# Fitting a helical minibinder to a DUF35 protein

The site on this DUF35 domain-containing protein from Thermoprotei mixes nonpolar and polar side chains across strands, loops and short stretches of helix. A helical binder has to fit that uneven surface while paying for every polar group it takes away from water. The structures and binding effects described here, however plausible, were all computed rather than measured.

Target sequence: MNAQWSKNPWNVYKFPGRMEVEKYVYTPGLHGLEFAKALKEGRIVGTKCGDTVYVPPTTFCPDMSRGEVAEVLGPWYIESYTIVYESLDGKPLEKPVVIAVIAPEDAEGALVHYVDADPDEVYIGMPVEPVFKPPEERSGNILDILHFKPTAQS

Starting minibinder: MSPEFERLRAEIGGLDPPQARLFEEFYRALDQALAEGRISPATYERRLRRLYRLMRRYAAHARGR

Each trial mutated the best binder so far, called the parent, and only improvements were carried forward.

## 1. R57N

Binder R57, in helix 3, only grazed target Y54 and V55. Our model estimated that R57N diminished binding. Asparagine found no steady partner and the binder shifted, gaining contacts elsewhere, including a salt bridge from its D16 to target K23. Arginine's length or charge may have mattered, but the contacts did not explain the loss.

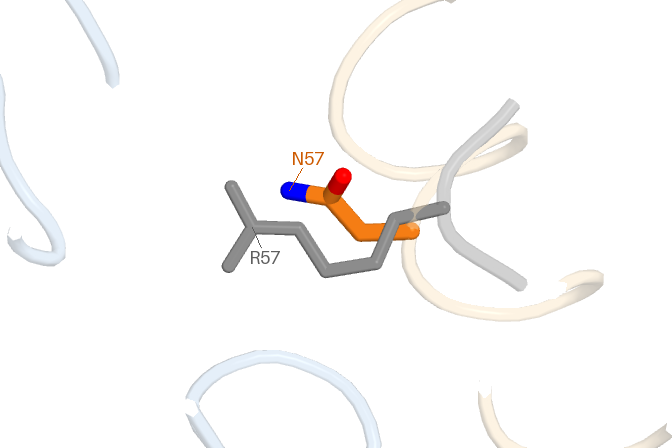
R57N, with the old binder laid onto the new pose and no target residue near enough to draw; close-ups show old side chains gray, new ones orange and target residues blue. The close-ups each come from a single predicted structure, whose polar contacts are dashed; a bond that most other predictions lack is treated as absent in the text.

## 2. D16N and L22I

Binder D16, in a loop, brushed target N141 and I142, while L22 in helix 2 packed against target V112, H113, Y114 and I142. Placed in the parent, the pair shifted predicted binding unfavorably. The variant could not be positioned with confidence. Isoleucine's branch near the backbone may have fitted poorly, but the lost aspartate charge could equally have been responsible.

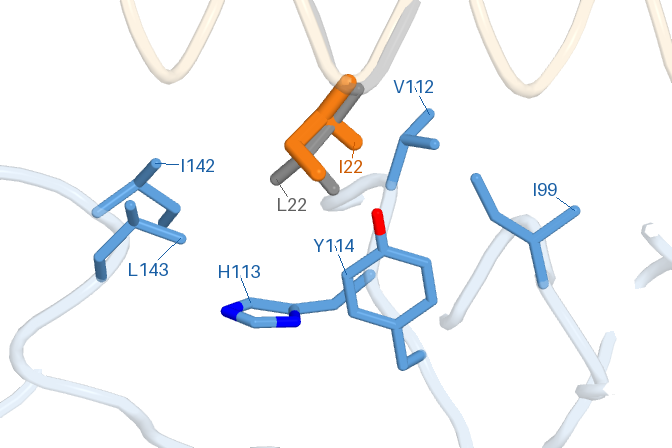
L22I laid onto the parent's pose, near target V112, H113, Y114 and I142.

## 3. F23M and F26D

Both phenylalanines sat in binder helix 2. F23 touched target V112, and F26 lay against target Y81, T82, I99, A100, V101 and V112. The variant's predicted affinity decreased sharply, and no reliable pose emerged. A carboxylate would be costly to bury on this largely nonpolar patch, making F26D the chemical suspect, although the two mutations were not separated.

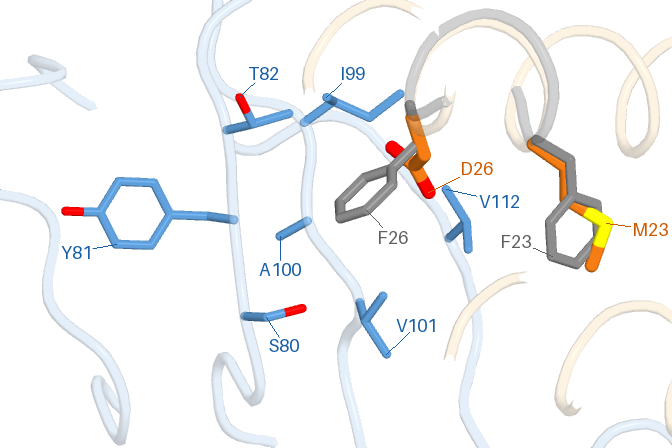
F26D and F23M laid onto the parent's pose, near target T82, I99, V101 and V112.

## 4. R21Q

Binder R21, in helix 2, rested against target L88. With R21Q, computed affinity rose above the parent's, and the mutation was kept. The pose shifted, leaving glutamine in only light contact with target N2 and Y114. A shorter, neutral side chain may have let the helix settle better, since the new contacts seemed too faint to explain the gain.

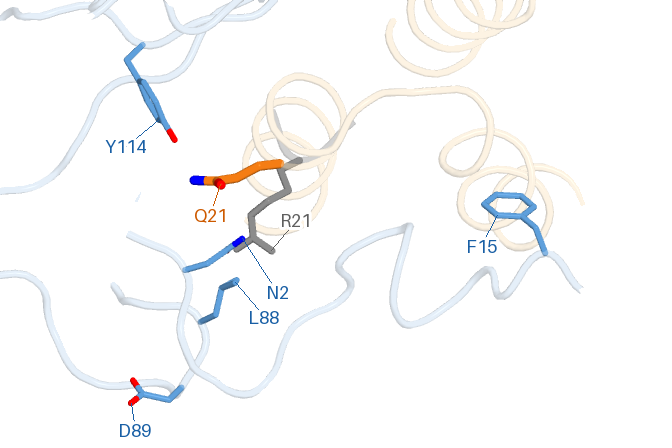
R21Q with target N2, L88 and Y114.

## 5. F26R

In the new parent, binder F26 covered target T82, I99, A100, V101 and V112. Our model estimated that F26R greatly diminished binding. Again there was no trustworthy pose. This time the mutation stood alone, and together with the aspartate variant it suggested that the patch needed a hydrophobic partner and disfavored either charge.

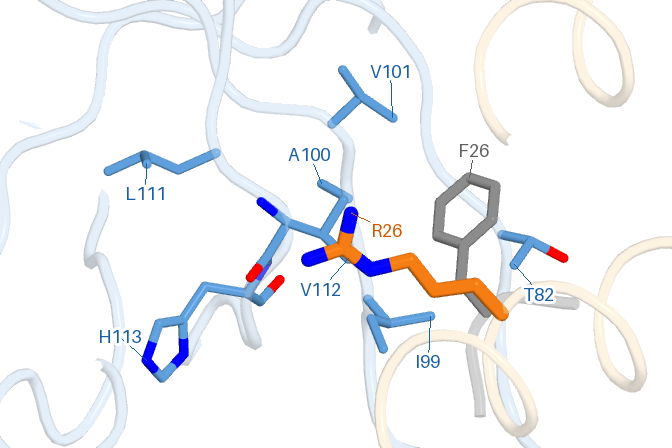
F26R laid onto the parent's pose, near target T82, I99, A100, V101 and V112.

## 6. L54F

Binder L54, in helix 3, packed against target A110. L54F, placed in the parent, shifted predicted binding strongly for the worse. Phenylalanine still reached A110, but the binder moved and its R47 lost contact with target S80. The rigid ring was probably too bulky for a spot where the helix ran close to the target.

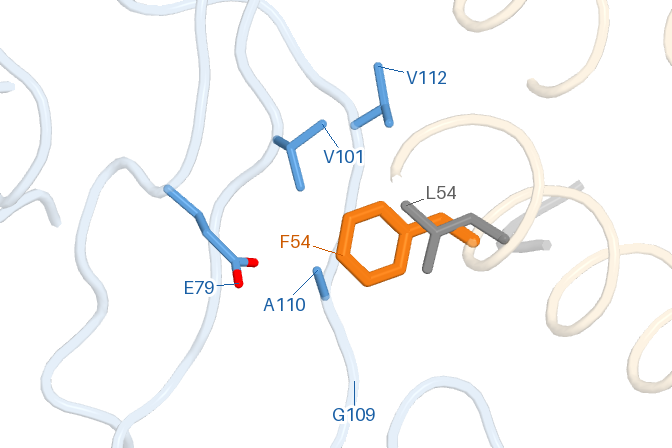
L54F with target V101, G109, A110 and V112.

## 7. L22F and R28V

In binder helix 2, L22 contacted target V112, H113, Y114, I142 and L143, and R28 leaned on target L88. The variant's predicted affinity was roughly maintained, so the parent stayed. Both replacements kept the same partners in a shifted pose. Position 22 apparently had room for a larger hydrophobe, though opposing effects of the two mutations could have cancelled.

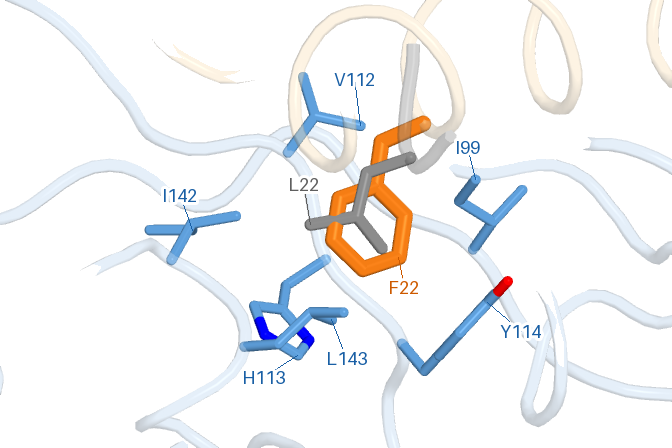
L22F with target V112, H113, Y114, I142 and L143.

## 8. R47M

Binder R47, in helix 3, packed against target S80 and hydrogen-bonded to the backbone of target Y81. With R47M, modelled affinity climbed above the parent's, and this variant became the new parent. Methionine kept the S80 contact in an adjusted pose, without the hydrogen bond. That bond may not have repaid the cost of partly desolvating arginine, whereas methionine offered flexible packing with no charge.

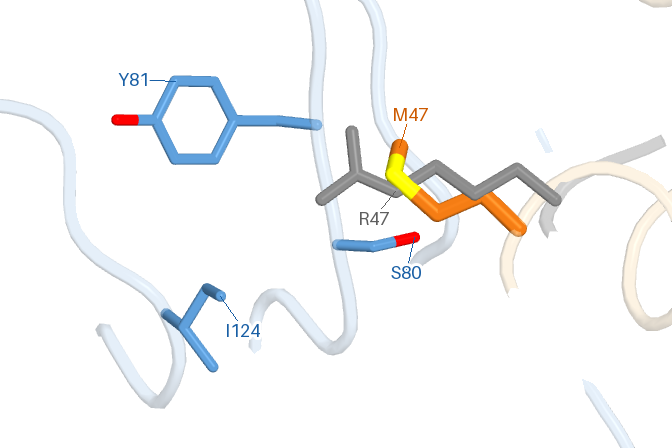
R47M with target S80, Y81 and I124.

## 9. M47R and H61Y

Binder M47 touched target S80. Further along helix 3, H61 packed against target H31, G32 and F35 and hydrogen-bonded to the G32 backbone. Our model estimated that the two mutations diminished binding. Arginine regained its bond to the target Y81 backbone, while tyrosine lay against target P56 and T58, away from histidine's former partners. Undoing the favorable R47M could have accounted for the loss, so tyrosine's own effect remained unclear.

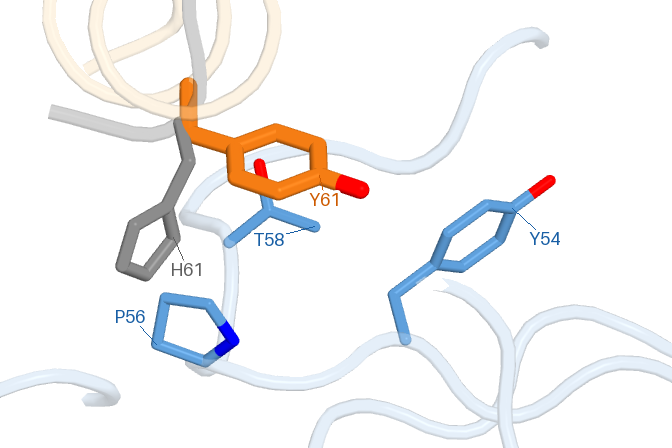
H61Y with target Y54, P56 and T58, the old binder laid onto the new pose.

## 10. G14E and A60E

Binder G14 in helix 1 barely reached target Y26, and A60 in helix 3 just brushed target T59. In the parent, these mutations left predicted binding about where it was, and the variant was not kept. Neither glutamate made a lasting target contact. Both presumably stayed in water, where their charges cost little.

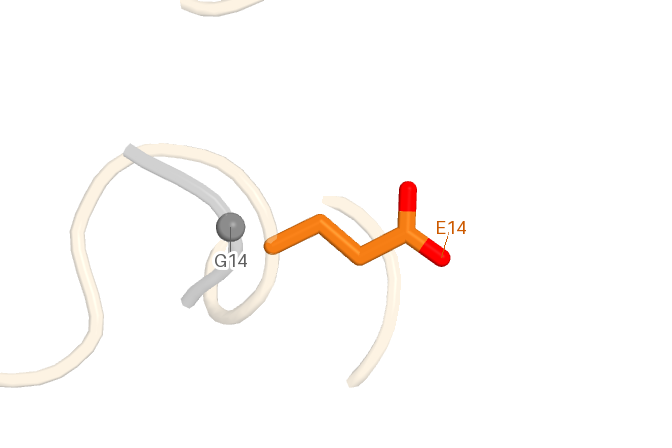
G14E, with no target residue close enough to draw.

## 11. Q21F and E25D

In binder helix 2, Q21 now contacted target Y13 and L88, while E25 packed against target L88 and Y114 and hydrogen-bonded to the latter. The variant's computed affinity decreased steeply. Phenylalanine retained only L88. Aspartate kept the hydrogen bond but traded glutamate's packing partners for target V84. The shorter acid or the bulky ring may have spoiled the fit, but either way, preserving the bond was not enough.

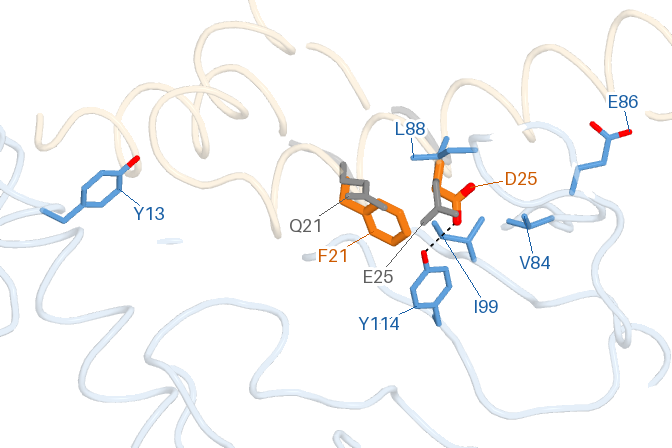
E25D and Q21F with target Y13, V84, L88 and Y114.

## 12. G14E and H61Y

Binder G14 lay at the fringe near target Y26, and H61 sat against target H31, G32 and F35, bonded to the G32 backbone. This pair's predicted affinity rose above the parent's, and both mutations were carried forward.

Tyrosine kept those three partners, added target P57 and T58, and hydrogen-bonded to the target H31 backbone. Binder D16 also gained packing against target I142. The larger ring plausibly bridged more surface, while E14 had no steady contact but might have stabilized helix 1, as glutamate favors helices more than glycine does. Neither mutation was tested alone, so the credit belonged to the pair.

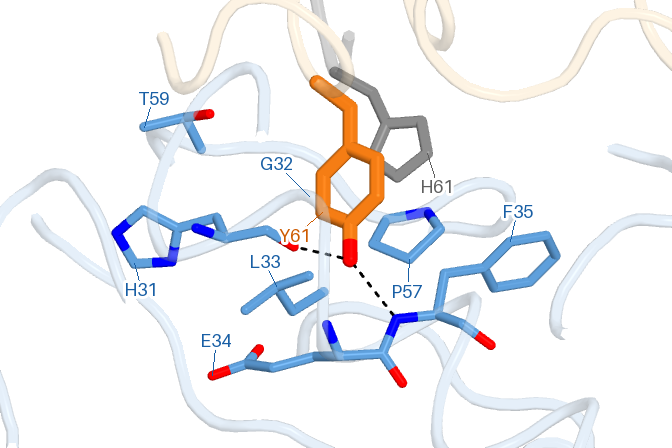
H61Y with target H31, G32, F35 and P57.

## 13. L22K

Binder L22 was nestled among target V112, H113, Y114 and I142. Our model estimated that L22K severely diminished binding. Lysine kept the first three and hydrogen-bonded to Y114, but lost I142, and binder D16 came away from target N141 and I142. One hydrogen bond probably could not compensate for placing a charge in these hydrophobic surroundings.

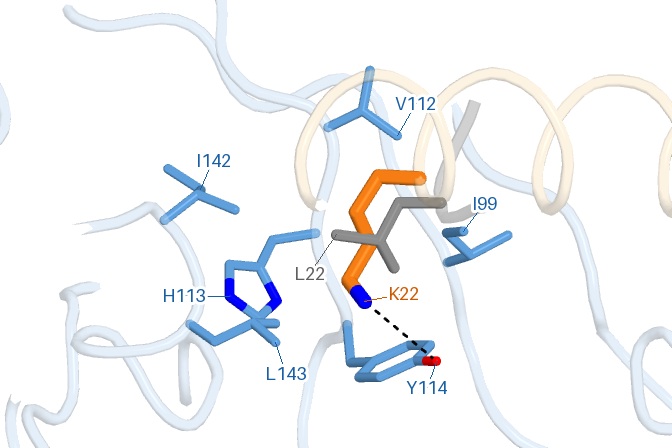
L22K with target V112, H113, Y114 and I142.

## 14. R63Y

Binder R63, near the end of helix 3, had no stable contact with the target. R63Y, placed in the parent, shifted modelled binding very unfavorably. Tyrosine reached target Y26, but binder D16 lost its packing on target N141 and I142 and its hydrogen bond to the I142 backbone. The new contact may have come at the expense of the old ones, though the link was uncertain.

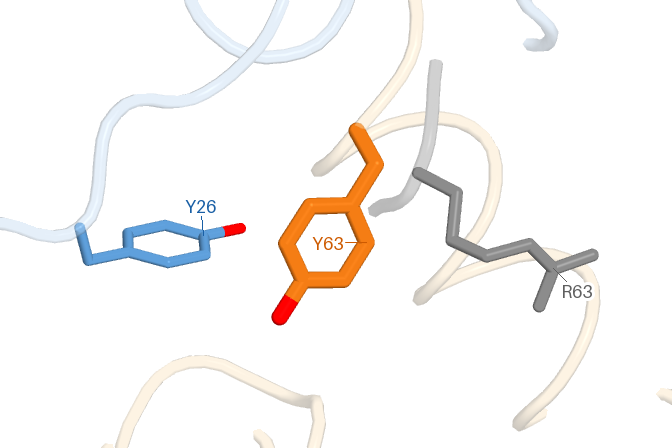
R63Y with target Y26, the old binder laid onto the new pose.

## 15. R63G

The same binder arginine, with no regular target partner, was changed to glycine. The variant's predicted affinity decreased by a wide margin. Glycine made no steady contact either, but the pose moved, bringing binder P17, A20 and Q21 against target W10 and again breaking binder D16's contacts. Since both replacements fared poorly, arginine may have contributed through its charge or by supporting the helix, which target contacts would not reveal.

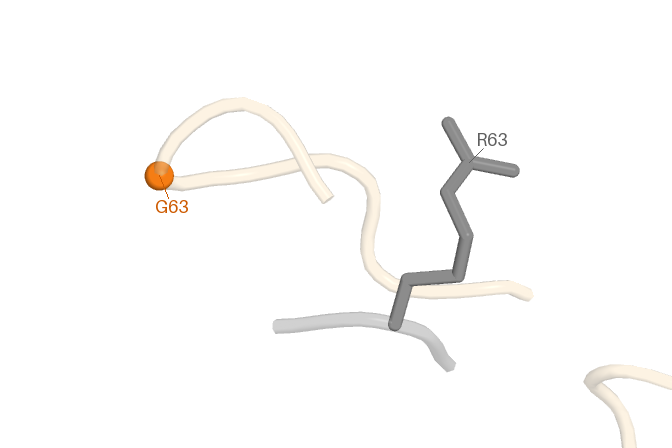
R63G, the old binder laid onto the new pose, with no target residue near enough to draw.

## 16. L22A

Binder L22 filled the space beside target V112, H113, Y114 and I142. With L22A, expected affinity sank far below the parent's. Alanine only skimmed target I99, V112 and Y114, and binder Y61 lost its bond to the target H31 backbone. A methyl group was likely too small to fill the space. Alongside the lysine and phenylalanine variants, this suggested a need for both bulk and hydrophobicity.

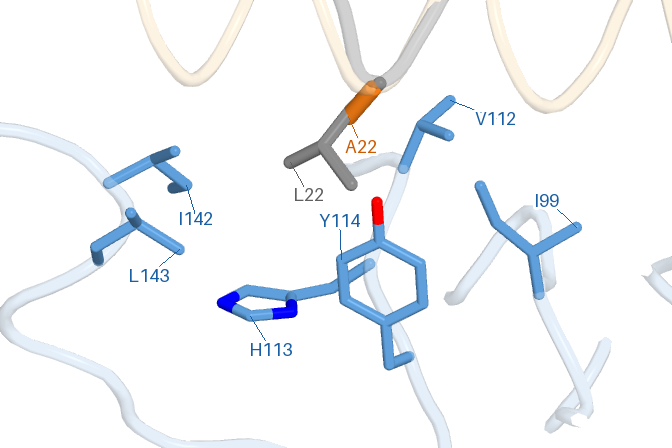
L22A with target I99, V112, Y114 and I142.

## 17. L15Q and E24G

Binder L15 in helix 1 lightly touched target G32, and E24 in helix 2 packed against target L88. Our model estimated that this pair diminished binding. Neither replacement held a target contact, and binder Q21 and E25 also lost L88. Glycine may have loosened helix 2, or glutamine may have disturbed the binder's own packing; the trial could not distinguish these.

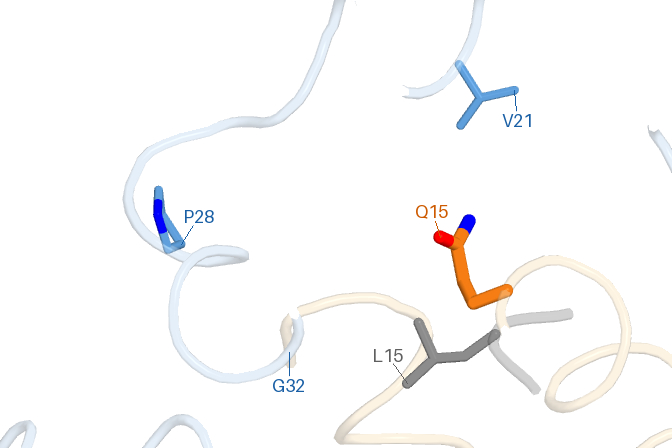
L15Q with target V21, P28 and G32.

## What this target wants from a binder

The best design came from trial 12. It carried G14E, R21Q, R47M and H61Y and was predicted to bind far better than the start, with a confidently modelled interface.

Final sequence: MSPEFERLRAEIGELDPPQAQLFEEFYRALDQALAEGRISPATYERMLRRLYRLMRRYAAYARGR

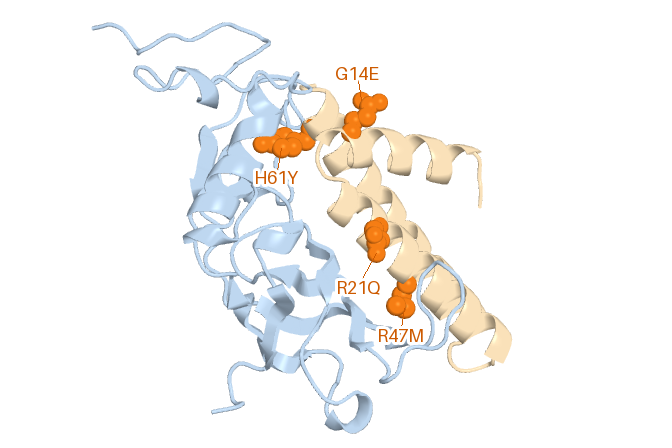
The final complex, with the target pale blue, the binder pale orange and side chains that differ from the start as orange spheres.

The predictions favored two hydrophobic anchors on binder helix 2: phenylalanine at 26, over target I99, A100, V101 and V112, and a large nonpolar residue at 22, between target Y114 and I142. Leucine served at 22, and phenylalanine was tolerated alongside R28V. Toward target L88, they favored glutamine over arginine at binder position 21, and keeping E24 and E25, although those two were only changed in pairs.

On binder helix 3, they favored methionine over arginine at 47, beside target S80, and leucine over phenylalanine at 54, against target A110. Tyrosine at 61, spanning target H31, F35 and P57, was favored in combination with E14 and M47. Binder R50 formed a salt bridge with target E79, but was never varied.

The predictions argued against putting charge at either anchor, shrinking position 22, enlarging position 54, or accepting poorer packing for the sake of a hydrogen bond. They also favored keeping binder R57 and R63, a reason not to assume that a residue with few target contacts is free to change.